# Swapping side chains on an antibody against a PadR regulator

The target is a bacterial protein, transcription regulator PadR N-terminal domain-containing protein: MEFITRLEEMLLIAIWKLKEEAYGVSINKQVSKLSDKNYTIGSLYFSLDQLYRKGLIDKSHGEPTPERGGRRKIYYSLTPEGEKALEAVRSLHAKLWGGVPDSINWSE

The starting antibody Fv, numbered sequentially along each chain, is: VH: EVQLVQSGPELKKPGASVKVSCKASGYTFTYNFINWVRQAPGQGLEWMGWISTSRGKLTYADDFKGRFVFSLDTSVSTAYLQISSLKAEDTAVYYCERYNPFYNWGQGTLVTVSS VL: DIQVTQSPSSLSASVGDRVTITCITSTDVGTLFNWYQQKPGKVPKLLISGANRLQPGVPSRFSGSGSGTDFTLTISSLQPEDVATYYCLQRYGYPFTFGQGTKVEIK

Co-folded model of the target and the binder:
Amino acid sequence: MEFITRLEEMLLIAIWKLKEEAYGVSINKQVSKLSDKNYTIGSLYFSLDQLYRKGLIDKSHGEPTPERGGRRKIYYSLTPEGEKALEAVRSLHAKLWGGVPDSINWSE
Amino acid sequence: EVQLVQSGPELKKPGASVKVSCKASGYTFTYNFINWVRQAPGQGLEWMGWISTSRGKLTYADDFKGRFVFSLDTSVSTAYLQISSLKAEDTAVYYCERYNPFYNWGQGTLVTVSS
Amino acid sequence: DIQVTQSPSSLSASVGDRVTITCITSTDVGTLFNWYQQKPGKVPKLLISGANRLQPGVPSRFSGSGSGTDFTLTISSLQPEDVATYYCLQRYGYPFTFGQGTKVEIK
Repeated sequence: MEFITRLEEMLLIAIWKLKEEAYGVSINKQVSKLSDKNYTIGSLYFSLDQLYRKGLIDKSHGEPTPERGGRRKIYYSLTPEGEKALEAVRSLHAKLWGGVPDSINWSE
Repeated sequence: EVQLVQSGPELKKPGASVKVSCKASGYTFTYNFINWVRQAPGQGLEWMGWISTSRGKLTYADDFKGRFVFSLDTSVSTAYLQISSLKAEDTAVYYCERYNPFYNWGQGTLVTVSS
Repeated sequence: DIQVTQSPSSLSASVGDRVTITCITSTDVGTLFNWYQQKPGKVPKLLISGANRLQPGVPSRFSGSGSGTDFTLTISSLQPEDVATYYCLQRYGYPFTFGQGTKVEIK
């Protein structure tokens, strides 16, 4: 099983949280909020395309709207494989932090 | 309002075919997957498989590989289940269900196969 | 296939009783696990997704717990409208598999 990156994890979580409102701009806002970093839309689309190629997300085109100058939004959703990837990351985090106290004291 | 409206009940003879429709409204149909679930009379729920409404990728449970075919017509936001060479044991209610995150269900389509 | 063993197959309880339904999976399914309610003559309805996430409009007397292989649905105080068959579903591995169902009745 190939591990997903930290950015890929945040993208999958953002898509899950946003549900039907998961599109490029909204995902970018969610990931930037979670990470306290500014990502360009272009860099996020590259990572989203990689997730799509891996089969972890699907995408669909929404209807054109006047608010977007008639351009179609690309909406993203988790596949069952994407949900399994998130469960695998959650399991790994539990193993990595298992036995580590809430306040880390390396002198002990 | 999200709705999945299925076609009406069917009465068929063994060996015939049936095509159940599941028309979606109230959301972007190409967003996500449609599950198909069977419930034989007096029995529990059985997952038949799913179809991605965005890319058409299918997965069938093993018991449903062969005579059962999922398909889509995205121009009318409709998913289809076709069952060929009907047998008496195919008598059941067939449900379509929108996959994650909302899991909306169609009202079910009773297919009765009898001589 | 991932086997899902649901127990009990039926139960009868009084209004106000605490009701517990258990599902055990043959392999670790993480939290990719749902609970459904099917009232007599009605379509199934999702109660709980992700093992413990209560769906909008579902009364707070319903709760879900567990992860991995052991899962529990609890009705803290059974009401007359809770007469139904309850199903669990693992959605980790293909084919997705339902438990056999638990028929809940009022004494």

Every structure and binding effect here is a computed prediction, and none has been measured.

## 1. What does VH G56R do?

G56R is predicted to leave affinity about the same. Neither glycine nor arginine holds a steady target contact from this CDR-H2 position, and neighboring VH Arg55 loses its salt bridge to the target's Asp58. The starting design remains the template, the best so far on which each mutant is built.

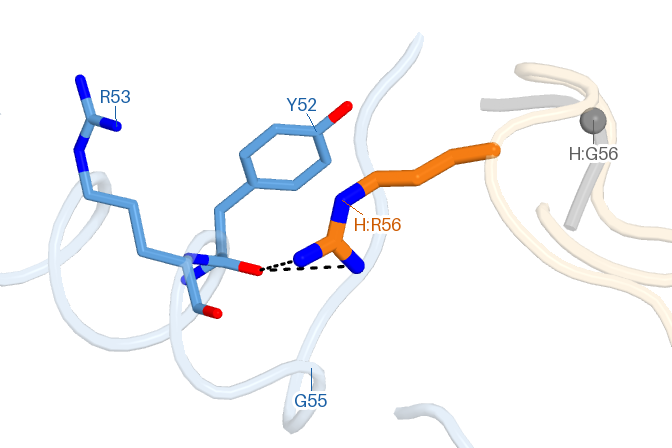
VH G56R near the target's Tyr52, Arg53 and Gly55, with the old side chain gray, the new one orange and target residues blue. Here and below, any dashes link polar atoms that lie close in one sampled model; the description keeps to bonds found in a majority of the models.

## 2. How do VH T30D, VH Y99F and VL L32R fare together?

This mutant is predicted to bind far more weakly and is dropped. It cannot be placed reliably on the target, so its contacts are unknown. Phenylalanine lacks the hydroxyl VH Tyr99 offers the target's Glu83, while arginine puts a long, charged side chain where VL Leu32 meets Glu83, Lys84 and Glu87. Either might hurt, as might the aspartate.

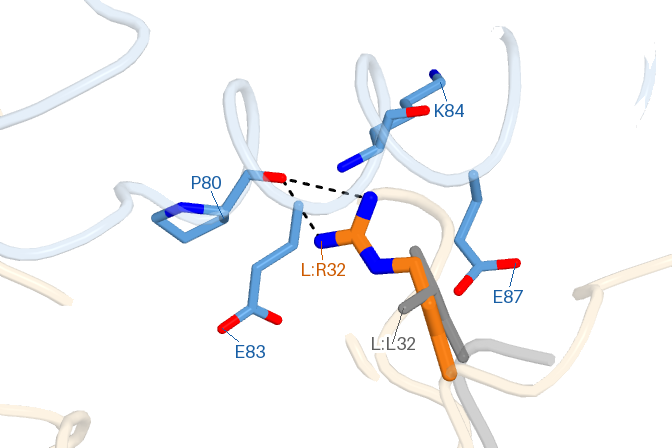
VL L32R with the target's Pro80, Glu83, Lys84 and Glu87.

## 3. What happens with VH N100W?

N100W is expected to enhance affinity, and the mutant becomes the template. In CDR-H3, asparagine hydrogen-bonds to the target's Glu83. Tryptophan gives that up to lie against Ile15, Trp16, Lys19, Ser77 and Leu78. Covering this partly hydrophobic patch probably outweighs the lost bond.

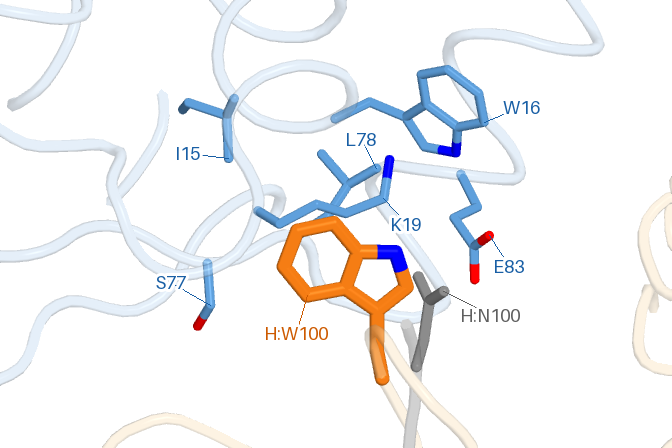
VH N100W with the target's Ile15, Trp16, Lys19, Ser77, Leu78 and Glu83.

## 4. What comes of pairing VH Y31L with VL R53L?

The pair is predicted to bind more tightly, so both swaps are kept. In CDR-H1, Tyr31 hydrogen-bonds to the target backbone at Lys19, Glu20 and Tyr76. Leucine instead nestles among Lys59, Ser60, Tyr75, Tyr76 and Ser77, keeping a backbone bond to Ser77.

In CDR-L2, leucine replaces arginine against the target's Trp16, a plausible nonpolar match. Either swap could drive the gain, which comes despite VH Ser52 and Ser54 losing their hydrogen bonds to Asp58.

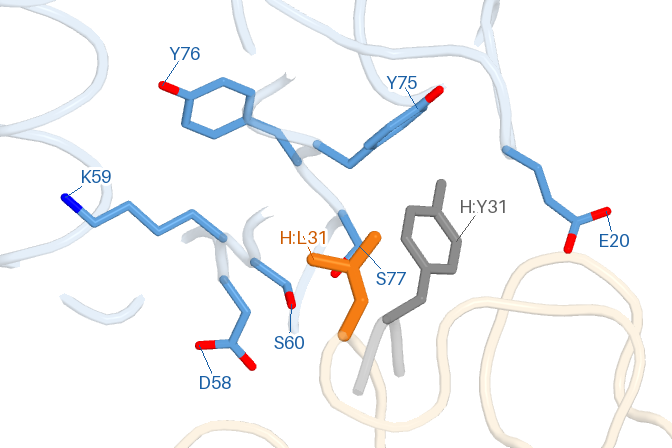
VH Y31L with the target's Glu20, Asp58, Lys59, Ser60, Tyr75, Tyr76 and Ser77.

## 5. Does VL Y94F change anything?

Predicted affinity hardly moves, and the template stands. This CDR-L3 tyrosine hydrogen-bonds to the target's Glu81, whereas phenylalanine makes no lasting contact. The bond appears dispensable.

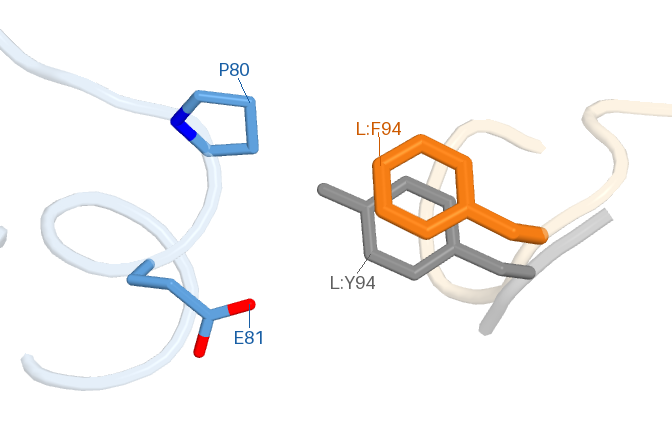
VL Y94F beside the target's Pro80 and Glu81.

## 6. What about VH G56R with VL T31S?

The mutant is expected to bind about as tightly as the template and is set aside. VH Arg56 again finds no stable partner. In CDR-L1, serine preserves threonine's side-chain and backbone hydrogen bonds to the target's Glu87, though it loses one to Arg90.

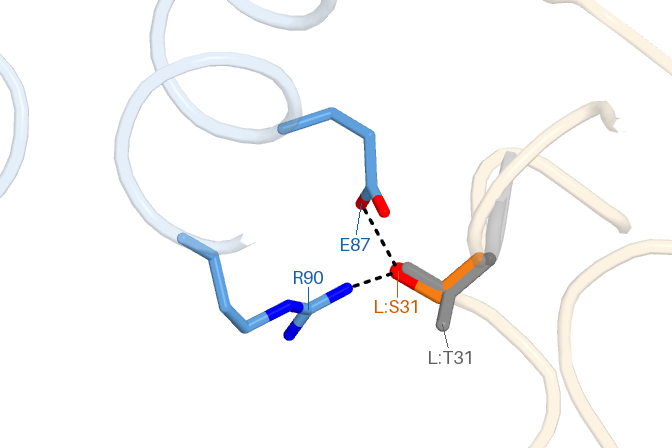
VL T31S with the target's Glu87 and Arg90.

## 7. Where do VH P101L and VL Y92F lead?

These swaps leave predicted affinity essentially unchanged, and neither is kept. Leucine rests against the target's Lys19 and Glu20, as proline does. In CDR-L3, phenylalanine retains tyrosine's packing and backbone bond with Lys84, neither of which needs the hydroxyl.

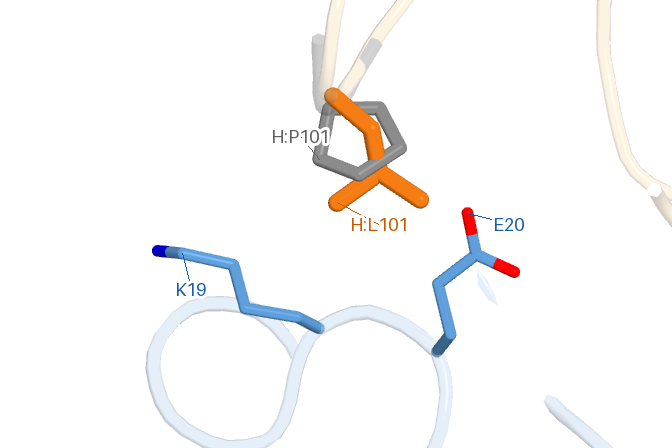
VH P101L against the target's Lys19 and Glu20.

## 8. How does a mutant with VH T30L and VH Y99N compare?

It is predicted to bind much as the template does, so the template stays. Leucine forfeits threonine's hydrogen bond to the target's Ser60. Asparagine loses tyrosine's bond to Glu83 and only grazes Leu78, Thr79 and Pro80. New contacts may compensate: VH Trp100 reaches Glu83, and VH Leu31 touches Asp58.

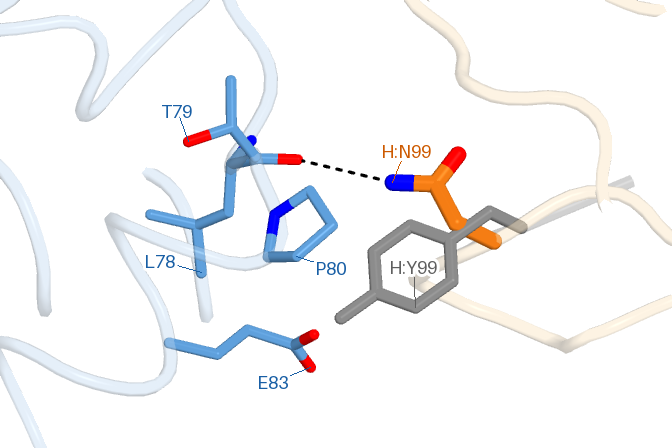
VH Y99N near the target's Leu78, Thr79, Pro80 and Glu83.

## 9. What is the effect of VH F33L?

F33L is expected to enhance affinity, giving a new template. The CDR-H1 phenylalanine touches the target's Thr79 and Pro80, while leucine touches only Pro80. The smaller side chain may let its neighbors settle closer: VH Ser52 regains its bond to Asp58, VH Tyr99 leans on Glu83, and VL Phe96 meets Pro80.

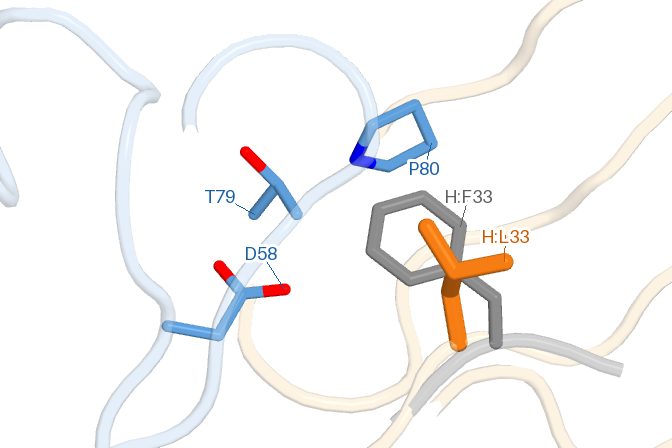
VH F33L with the target's Asp58, Thr79 and Pro80.

## 10. What does VL T31S do alone?

No real change in affinity is predicted, and threonine stays. Serine keeps both bonds to the target's Glu87 and this time adds one to Arg90. Losing or gaining that Arg90 bond seems to matter little.

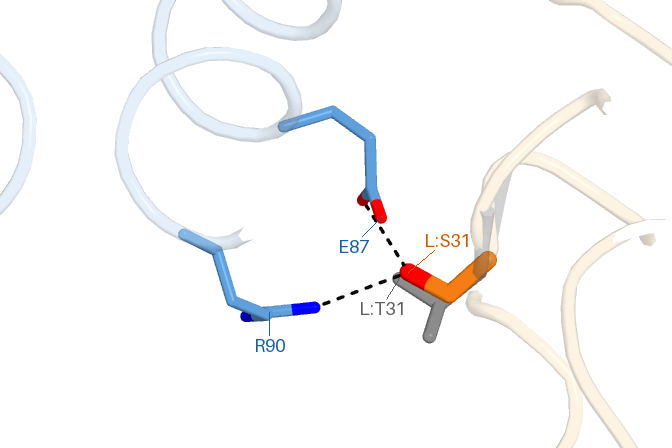
VL T31S beside the target's Glu87 and Arg90.

## 11. How do VH F102Y and VL T31H play out?

The mutant is predicted to match the template and is not carried forward. In CDR-H3, tyrosine sits against the target's Glu20 just as phenylalanine does. Histidine maintains the Glu87 bonds and adds packing with Glu87 and Arg90, to no evident benefit.

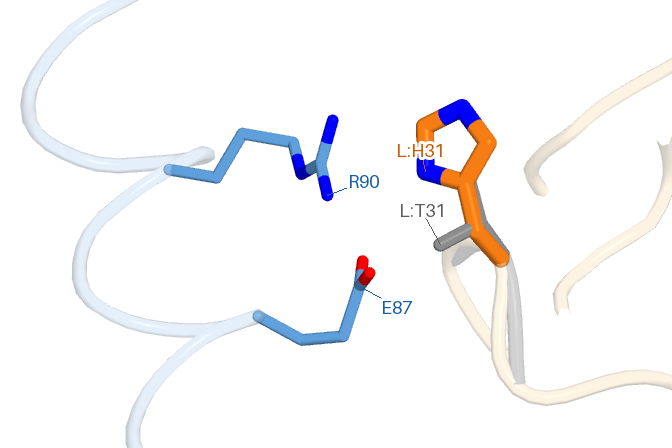
VL T31H with the target's Glu87 and Arg90.

## 12. Does VH S54N make a difference?

Expected affinity holds steady, so serine remains. Asparagine keeps this CDR-H2 position's contact with the target's Asp58 and its bond to the Lys59 backbone. It adds a hydrogen bond to Tyr52, but VH Ser52 loses its bond to Asp58, perhaps an even trade.

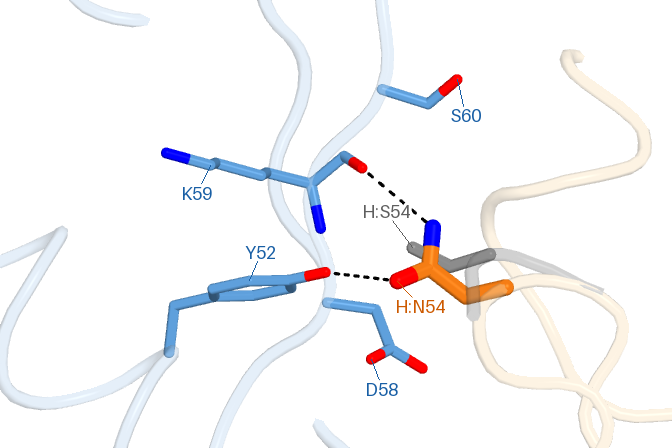
VH S54N among the target's Tyr52, Asp58, Lys59 and Ser60.

## 13. What follows from VH S52A, Y99G and P101L?

Together they are expected to reduce affinity sharply, and all are discarded. Alanine cannot make serine's hydrogen bond to the target's Asp58. Glycine loses tyrosine's hold on Pro80 and Glu83, and leucine meets Trp16 instead of proline's partners, Lys19 and Glu20.

Since Y99N and P101L are each tolerated in other mutants, the cause may be glycine's flexibility or the combined losses. No swap can be singled out.

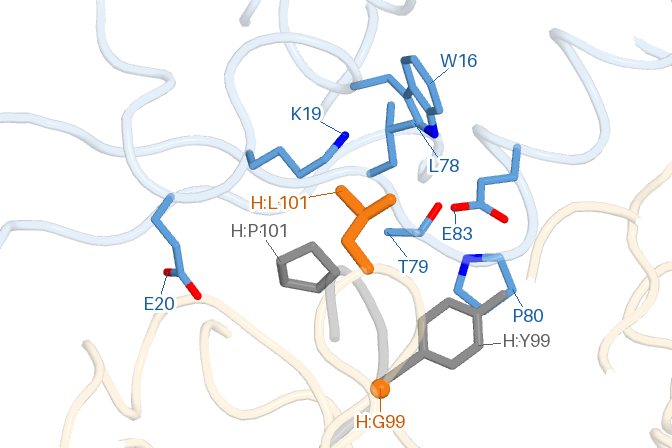
VH Y99G and P101L with the target's Trp16, Lys19, Glu20, Leu78, Thr79, Pro80 and Glu83.

## 14. How do VH T28D, W50Y and W100G work together?

This mutant is predicted to bind more tightly and becomes the template. In CDR-H1, aspartate rests on the target's Ser60, which threonine only brushes, though it lies near the like-charged Glu63. Tyr50 in CDR-H2 skims Pro80 and Glu81, as tryptophan does. Glycine abandons the whole patch covered by VH Trp100.

These contacts do not readily explain the gain. A slight repositioning may contribute, as VH Thr30 and Ser54 both form new hydrogen bonds with the target's His61.

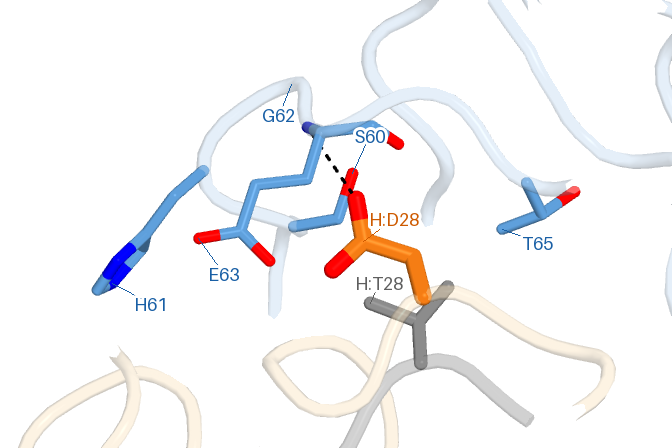
VH T28D near the target's Ser60, His61, Gly62, Glu63 and Thr65.

## 15. What does VL L32Y bring?

L32Y is expected to reduce affinity greatly and is rejected. Tyrosine keeps leucine's contacts with the target's Glu83, Lys84 and Glu87, even adding bonds to the backbone of the first two. However, adjacent VL Thr31 loses both bonds to Glu87. The ring may be too bulky against this helix, which would also fit the poor showing of the mutant containing L32R.

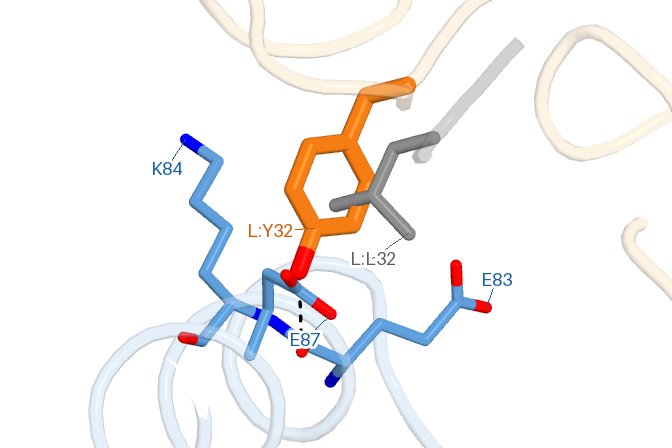
VL L32Y against the target's Glu83, Lys84 and Glu87.

## What does this target want from a binder?

The best design is mutant 14, predicted to bind far more tightly than the start. It carries VH T28D, Y31L, F33L, W50Y and N100G, plus VL R53L.

Its sequence is: VH: EVQLVQSGPELKKPGASVKVSCKASGYDFTLNLINWVRQAPGQGLEWMGYISTSRGKLTYADDFKGRFVFSLDTSVSTAYLQISSLKAEDTAVYYCERYGPFYNWGQGTLVTVSS VL: DIQVTQSPSSLSASVGDRVTITCITSTDVGTLFNWYQQKPGKVPKLLISGANLLQPGVPSRFSGSGSGTDFTLTISSLQPEDVATYYCLQRYGYPFTFGQGTKVEIK

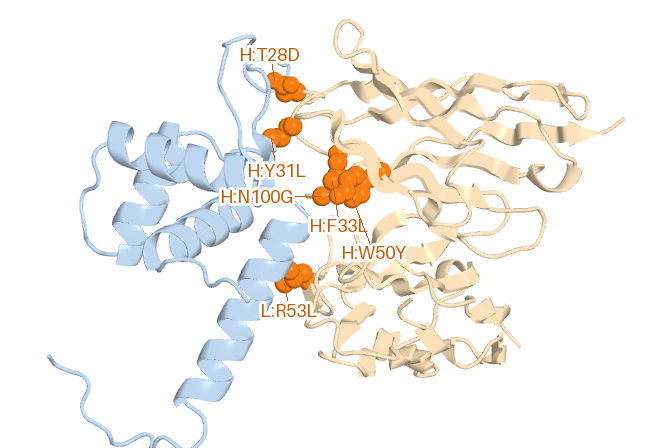
The final complex, with the target pale blue, the binder pale orange and side chains that differ from the start as orange spheres.

The predictions favor medium-sized hydrophobic side chains at the packing sites. Leucine suits VH 33 against the target's Pro80 and VL 32 against the Glu83–Glu87 helix. It also appears to suit VH 31 by Tyr75–Ser77 and VL 53 by Trp16, though those swaps only appear together.

Polar partners meet the target's acidic residues: VH Ser52 and Arg55 at Asp58, VH Arg98 at Glu20, VH Lys57 at Glu81, and VH Tyr99 and VL Arg91 at Glu83. The charged binder residues are never swapped, so their individual worth is unknown. At VL 31, threonine, serine and histidine all preserve the bonds to Glu87. VH 100 can take tryptophan or, alongside other swaps, glycine.

The predictions argue against larger side chains at VL 32 and against stripping VH 52 and 99 while also changing VH 101. An extra hydrogen bond offers little when it costs a neighbor its own.